Mutating a nanobody against Arabidopsis cysteine-rich repeat secretory protein 5

The binder covered a helical face and the neighbouring loops of the Gnk2-homologous domain of putative cysteine-rich repeat secretory protein 5 from Arabidopsis thaliana. This surface mixed aromatic and aliphatic side chains with charged ones. The binder was a 121-residue nanobody (VHH), numbered here sequentially rather than by an antibody scheme. Every structure and outcome below was computed, with nothing measured in a lab.

Target sequence: SQMLIDCTQFDNVTRTSSYLSNRDTVLSTLRNRSSIGSYSNATAGLSPNTIYGMFLCRGDLNRTSCSDCVNATTLEIYKSCFYRKSALVISNECIVRYSNVSF

Starting binder: EVQLVESGGGLVQAGGSLRLSCAASGFTVSEAVNDWYRQAPGKQRVVVASINVRGTPDYSNSVKGRFTISRDNAKNTVYLQMNSLKPEDTAVYYCAAIIVDDPGGRPDHYWGQGTQVTVSS

Co-folded model of the target and the binder:
Amino acid sequence: SQMLIDCTQFDNVTRTSSYLSNRDTVLSTLRNRSSIGSYSNATAGLSPNTIYGMFLCRGDLNRTSCSDCVNATTLEIYKSCFYRKSALVISNECIVRYSNVSF
Amino acid sequence: EVQLVESGGGLVQAGGSLRLSCAASGFTVSEAVNDWYRQAPGKQRVVVASINVRGTPDYSNSVKGRFTISRDNAKNTVYLQMNSLKPEDTAVYYCAAIIVDDPGGRPDHYWGQGTQVTVSS
Repeated sequence: SQMLIDCTQFDNVTRTSSYLSNRDTVLSTLRNRSSIGSYSNATAGLSPNTIYGMFLCRGDLNRTSCSDCVNATTLEIYKSCFYRKSALVISNECIVRYSNVSF
Repeated sequence: EVQLVESGGGLVQAGGSLRLSCAASGFTVSEAVNDWYRQAPGKQRVVVASINVRGTPDYSNSVKGRFTISRDNAKNTVYLQMNSLKPEDTAVYYCAAIIVDDPGGRPDHYWGQGTQVTVSS
């Protein structure tokens, strides 16, 4: 399915290993929680490298469909937004977002 | 086995051009994030260009407008076209790749051995 992808511009600061590691932790947490609920948020890391994330699945999806969407969407984040400070990816089935700014 | 082999470096006068090549084996370049880094004498290794899986390039401010990253999927090769070269571009240039195939996996950098670029004034 088609995805709307919005990620920030390239920034050398986002290449730090702790920032990317915190982002990976948030995204992994979101994937794990998508099998047990339709919404979650997650936070990882300490200032100034704190990452905030969320997913939201469409309310009519079963657990498998929600988990599949979140997995595919987080893979798309890696493909399209790997070195970006933030990303928002929207498909027909789910939304996944991570950011360095709380939301 | 993943391998990255850079070529195309050399000595060039200021204002000149070079094209670096990074031949890849053991993975498909179009399924990876591909980077070019450089390390000048006495300096840290820094990224100058990146191209993501979807083909979107990004550049550091110091090279934007002068350098172009691209790839040739048929040859499994990543390129860095360097135009309007300046003495401060003198460095060892490295290609690097991050293979992205599973969001549950931890992406690793793979590195080439580097190719020297020297820009004379």

In the starting model, CDR1 residue D35 formed a salt bridge with target R15 and a hydrogen bond with target Y83. CDR2 lay against target K79 and S80, with binder R54 and D58 pairing with target E76 and R84, respectively. CDR3 reached across target R31, L75, Y78, F82 and Y83. Each design was made from, and compared with, the best one so far, called the reference.

Introducing G105I into the starting binder left its predicted affinity about the same. Neither glycine nor isoleucine at this CDR3 position held a steady contact with the target, so the added hydrophobic side chain apparently had nothing to bury against in this pose. The mutation was not kept.

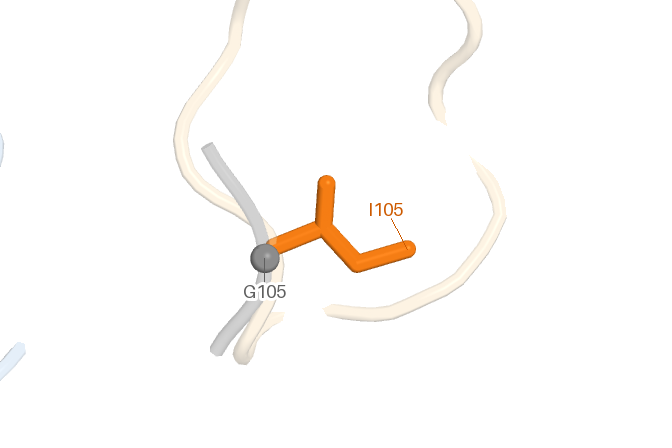
Binder mutation G105I, with the old side chain gray and the new one orange; target residues, blue in the close-ups, are too distant to be drawn here. Each close-up shows one of several predicted models, with close polar atoms joined by dashes; some don't hold up in repeat predictions, and the text doesn't count them.

The next design, D58H in CDR2, was a predicted regression from the reference. Aspartate had formed a salt bridge with target R84, whereas histidine lay against target Q9 and R15 and hydrogen-bonded to both. These contacts seemingly did not repay the loss of the R84 pairing, and D58 stayed.

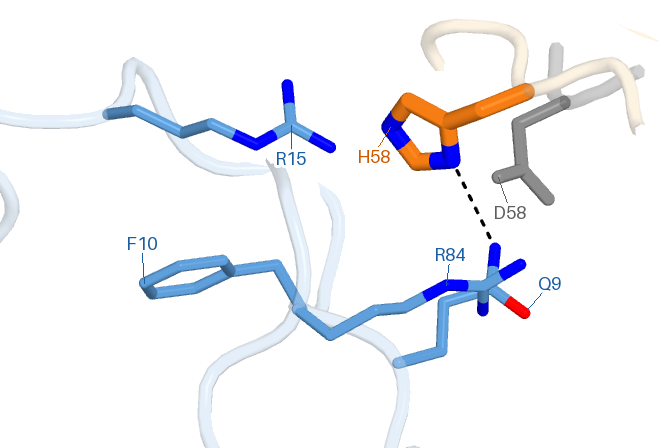
Binder mutation D58H with target Q9, F10, R15 and R84.

R54Y, I98W and D102W were evaluated together, and the predicted effect on binding was neutral. In CDR2, Y54 replaced the salt bridge to target E76 with a hydrogen bond and removed a positive charge from beside target K79. In CDR3, W98 extended beyond target F82 to L20 and Y83, and W102 rested on target L75, which aspartate had only grazed. The pose shifted, and binder V53 lost its backbone hydrogen bond with target K79. Gains and losses may have cancelled, and none of the three was kept.

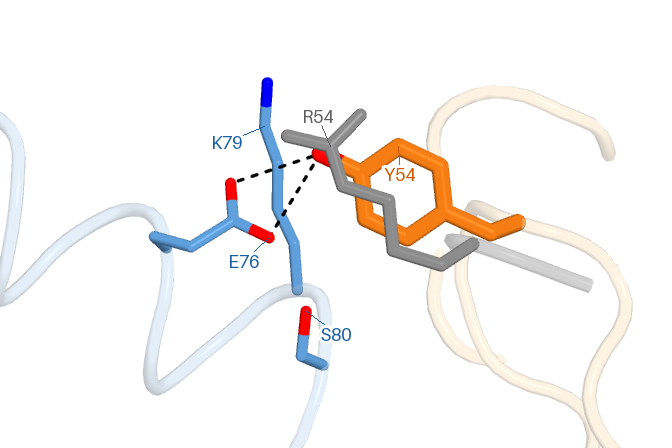
Binder mutation R54Y with target E76, K79 and S80.

With D35L and Y59D, the binder was expected to bind far less tightly. L35 still touched target Y83, but it could neither hydrogen-bond to that tyrosine nor pair with target R15. Binder position 59, in CDR2, went from no steady contact to brushing target F10. The lost polar bonds were the likelier cause, although this design alone could not separate the two mutations. Both were dropped.

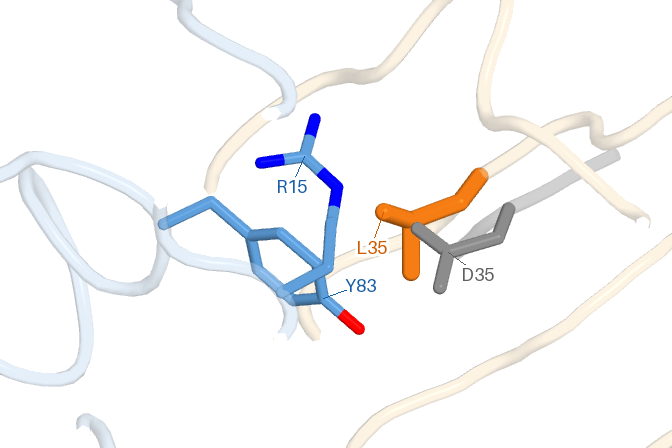
Binder mutation D35L with target R15 and Y83.

D58Y made predicted binding weaker. The tyrosine lay against target F10 and R84 and hydrogen-bonded to the arginine, but the salt bridge was gone, as was the contact between binder V33 and target F82. As with histidine, a bulky ring appeared to be a poor exchange for aspartate, and the reference stood.

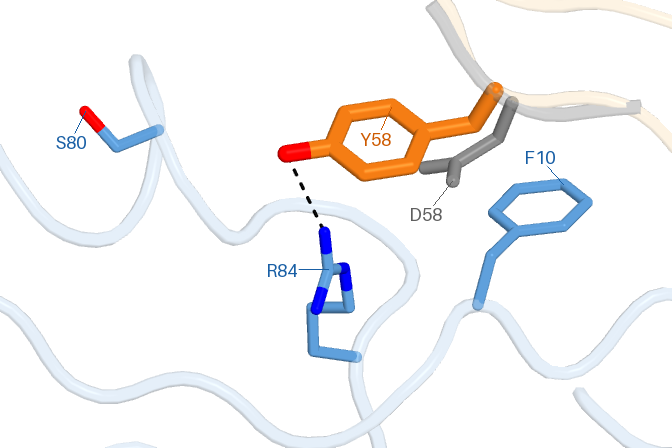
Binder mutation D58Y with target F10, S80 and R84.

Under P103D, the modelled affinity probably moved downward. This CDR3 proline had nestled against target R31, L75 and Y78, with its backbone hydrogen-bonded to R31. Aspartate held none of these contacts, even with an arginine on offer, which suggested that this largely hydrophobic patch preferred a nonpolar partner. Proline was retained.

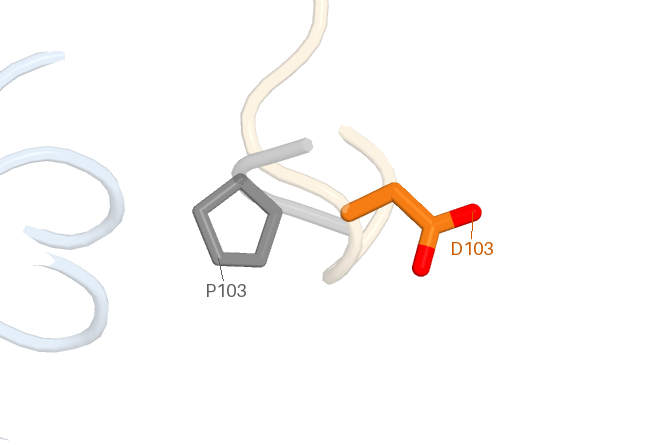
Binder mutation P103D, with the old binder laid onto the new pose and no target residue near enough to draw.

Introducing D35L alone lowered the predicted affinity sharply. Leucine again stayed against target Y83 while giving up the hydrogen bond to it and the salt bridge with target R15, and binder V33 came away from target F82. This mutation was thus sufficient for a large loss without Y59D. Since leucine is not much larger than aspartate, the missing carboxylate was the likely reason. The starting binder remained the reference.

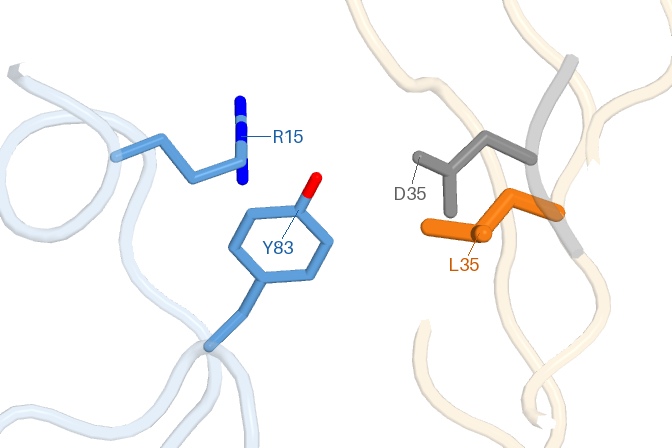
The single binder mutation D35L with target R15 and Y83.

The design carrying D102E in CDR3 was a predicted improvement on the reference. Glutamate has the same charge as aspartate and reaches one methylene farther, but both only grazed target L75, and binder P107 lost its contact with target F82. The contacts did not explain the gain. This design became the reference.

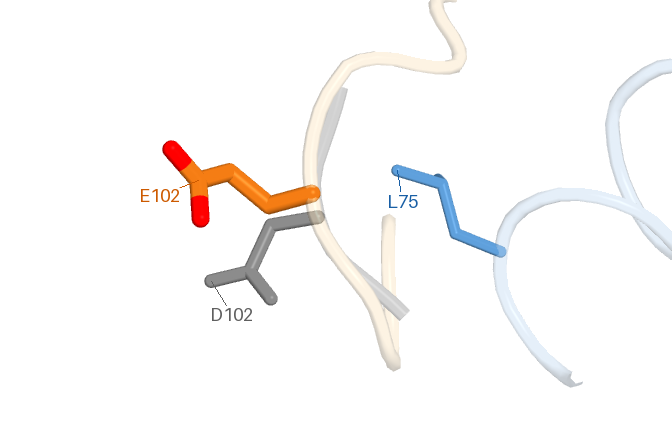
Binder mutation D102E with target L75.

D58S, G104R and G105I were evaluated as a set, and the prediction for binding was slightly favorable. In the current reference, D58 only skimmed target V13 and R15, so there was no longer a salt bridge to lose. S58 touched target F10 and hydrogen-bonded to target R84. R104 made little contact, like the glycine before it, but I105 settled against target R31, N71, L75 and Y78. The pose shifted, bringing binder Y37 and S50 onto target Y83. G105I had been neutral on its own, so its new contacts evidently depended on the surrounding sequence. No single mutation could be credited, and all three entered the reference.

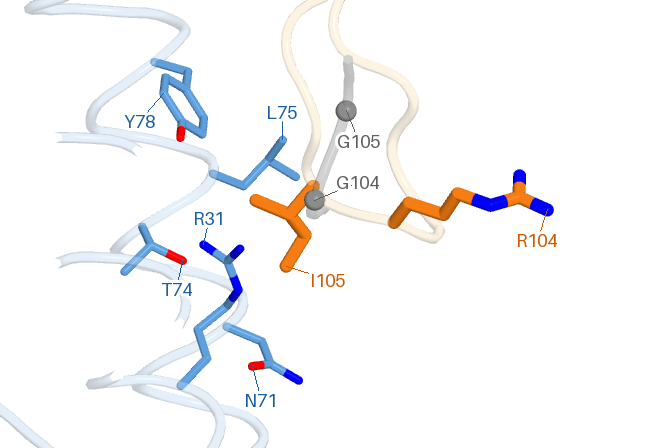
Binder mutations G105I and G104R with target R31, N71, T74, L75 and Y78, the old binder laid onto the new pose.

With P107Q, the binder was expected to bind less tightly. The CDR3 proline had lain on the rings of target Y78 and F82. Glutamine kept the F82 contact and hydrogen-bonded to target D24, but left Y78. The pose also moved, breaking the hydrogen bond from binder Y37 to target Y83. A compact, rigid residue seemed to suit this aromatic surface better, and P107 stayed.

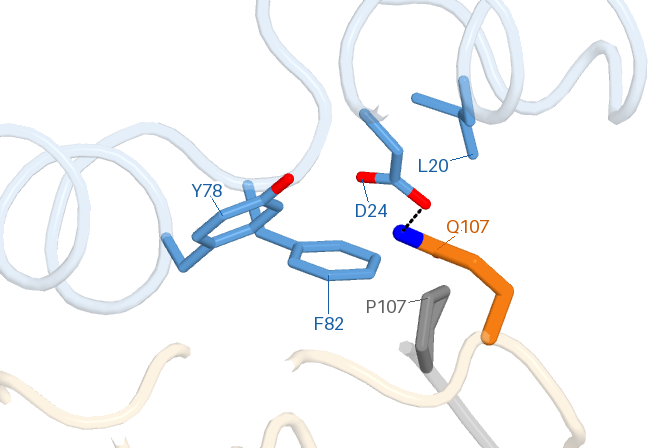
Binder mutation P107Q with target L20, D24, Y78 and F82, the old binder laid onto the new pose.

V53D together with E102Q made predicted binding far weaker. Both original residues had engaged target K79: V53 through packing and a backbone hydrogen bond, and E102, in this reference, through a salt bridge alongside a contact with target L75. The mutant could not be placed on the target with confidence, so its contacts were unknown. Disturbing both partners of the lysine was a plausible cause, but the blame could not be divided. Neither mutation was kept.

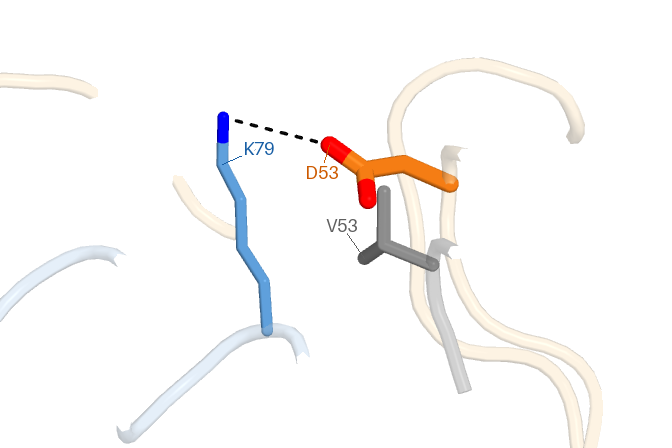
Binder mutation V53D with target K79.

Under S50F, the computed affinity hardly moved. Serine at this CDR2 position had touched target Y83, and phenylalanine kept that contact while also reaching target F10. There was apparently room for a ring but no clear benefit from one, so S50 remained.

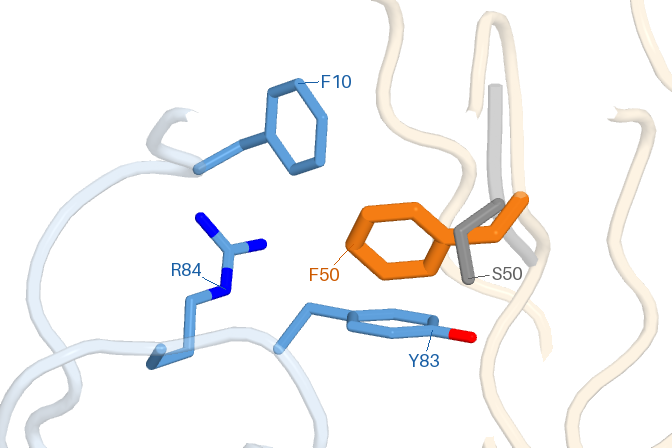
Binder mutation S50F with target F10, Y83 and R84.

Introducing I98V and V100I into CDR3 raised the predicted affinity. The shorter V98 stayed on target F82 and let go of target Y83. The longer I100 stayed on target Y78 and exchanged target L75 for K79. Moving one methyl group's worth of bulk along the loop may have improved its fit to the helix. The pair was carried forward as the new reference.

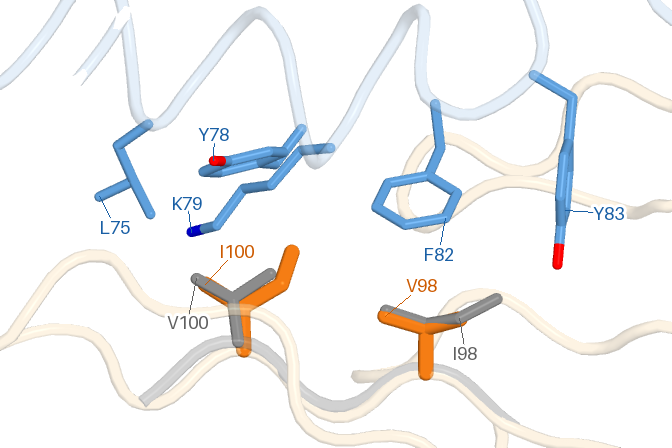
Binder mutations V100I and I98V with target L75, Y78, K79, F82 and Y83.

The design combining T56V and I100V showed essentially no predicted change from the reference. Binder position 56, in CDR2, had no steady contact with either side chain, and V100 returned to target L75 and Y78. Because this reversal cost nothing evident, I98V may have supplied most of the preceding gain, provided that T56V was itself silent. The reference kept T56 and I100.

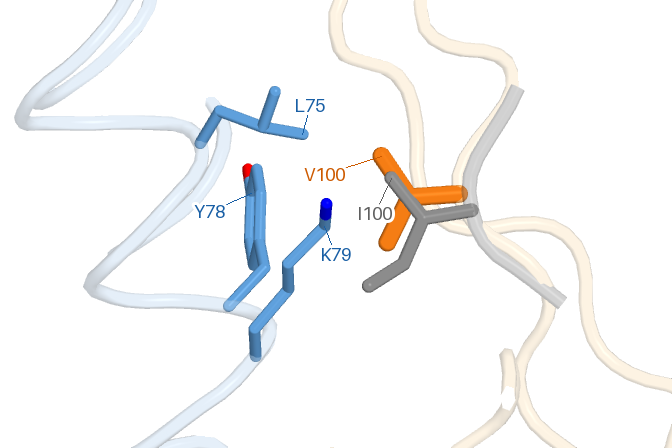
Binder mutation I100V with target L75, Y78 and K79.

N52S, V98L and I105G were evaluated together, and the prediction for binding was strongly unfavorable. S52 still touched target S80 but lost the asparagine's hydrogen bond to its backbone, while L98 remained on target F82. G105 only brushed target R31 and Y78, vacating most of the patch that isoleucine had covered. The pose shifted, and binder E102 parted from target L75 and K79. Removing the isoleucine side chain was a likely contributor, though it was not tested alone here. All three mutations were discarded.

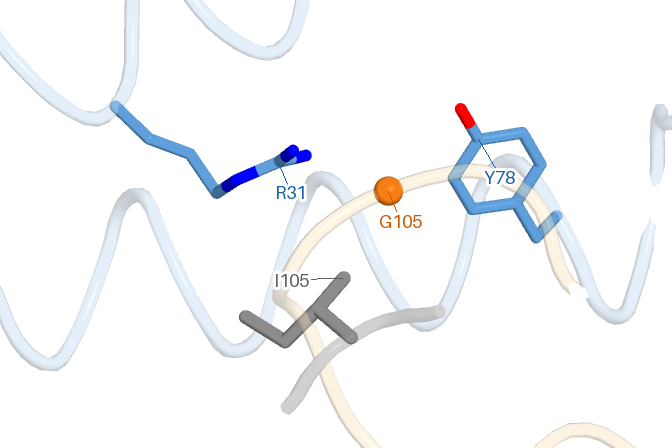
Binder mutation I105G with target R31 and Y78, the old binder laid onto the new pose.

With I105L, the binder was expected to bind less tightly. Leucine kept the contacts with target R31, N71 and L75 and added a backbone hydrogen bond to R31, but it no longer reached target Y78. Binder I100 also lost touch with target K79. As leucine and isoleucine are isomers, the result suggested that the position of the branch mattered as well as hydrophobicity. I105 was retained.

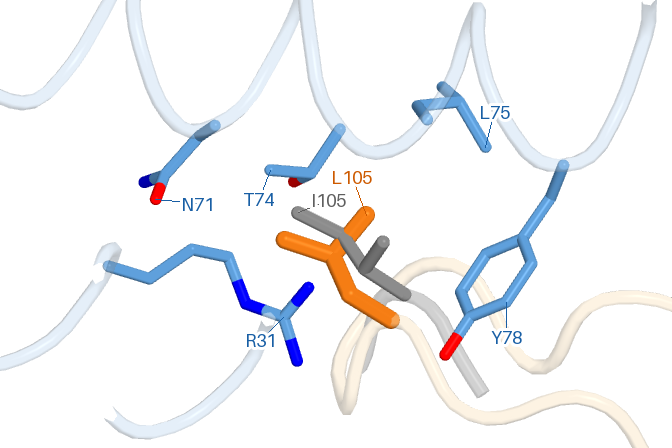
Binder mutation I105L with target R31, N71, T74, L75 and Y78.

E102S made predicted binding weaker. Glutamate had lain along target L75 and paired with target K79, whereas the short, uncharged serine made no steady contact. The pose moved, separating binder Y37 and S50 from target Y83 and breaking the hydrogen bond from binder S58 to target R84. Taken with the earlier comparison against aspartate, this suggested that reach mattered here, probably along with charge. The reference was unchanged.

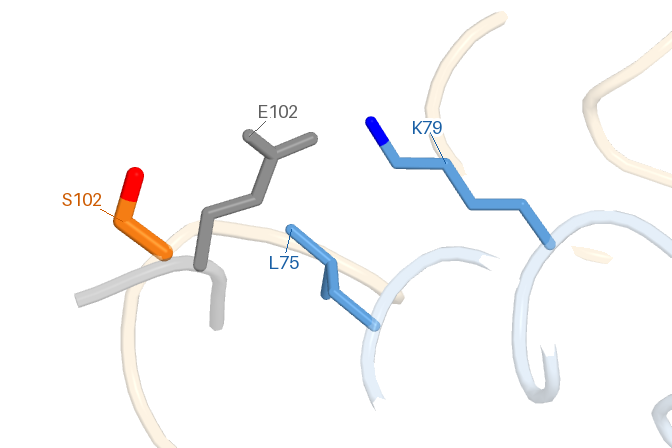
Binder mutation E102S with target L75 and K79, the old binder laid onto the new pose.

The best design overall carried D58S, I98V, V100I, D102E, G104R and G105I. It was predicted to bind far better than the starting nanobody, and its interface was modelled with confidence.

Final binder: EVQLVESGGGLVQAGGSLRLSCAASGFTVSEAVNDWYRQAPGKQRVVVASINVRGTPSYSNSVKGRFTISRDNAKNTVYLQMNSLKPEDTAVYYCAAVIIDEPRIRPDHYWGQGTQVTVSS

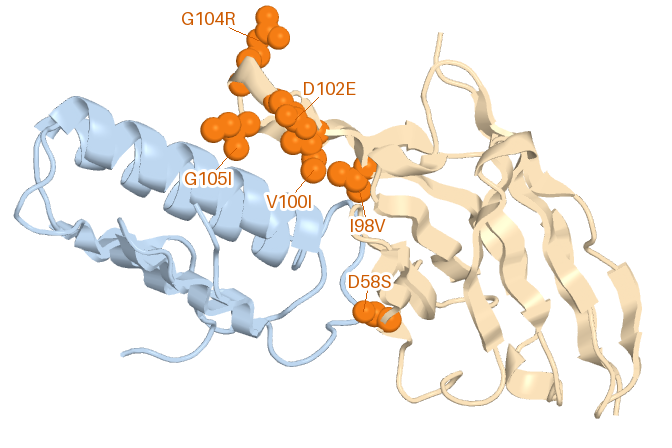
The whole final complex, with the target pale blue, the binder pale orange and the side chains that differ from the start shown as orange spheres.

The predictions favored a binder that surrounded target Y83 with both polar and nonpolar partners. Binder D35 and Y37 supplied hydrogen bonds, while V33, V47 and S50 supplied packing. Over target L75, Y78 and F82, they favored compact hydrophobic residues in CDR3: valine at 98, isoleucine or valine at 100, isoleucine at 105 and proline at 107. Target K79 was held by glutamate at binder position 102 and by V53, with binder N52 and R54 bonding to target S80 and E76 nearby. At binder position 58, a small polar residue able to reach target R84 fitted the preferred designs.

The changes to avoid, by these predictions, were leucine in place of the binder's carboxylate at 35, histidine or tyrosine at 58, a short side chain at 102, leucine at 105, glutamine at 107, probably aspartate at 103, and the combinations V53D with E102Q and N52S with V98L and I105G. Extra aromatic bulk, at binder position 50 alone or at 54, 98 and 102 together, brought no predicted gain. In the models, this surface rewarded side chains of well-matched length, branching and charge more than it rewarded size.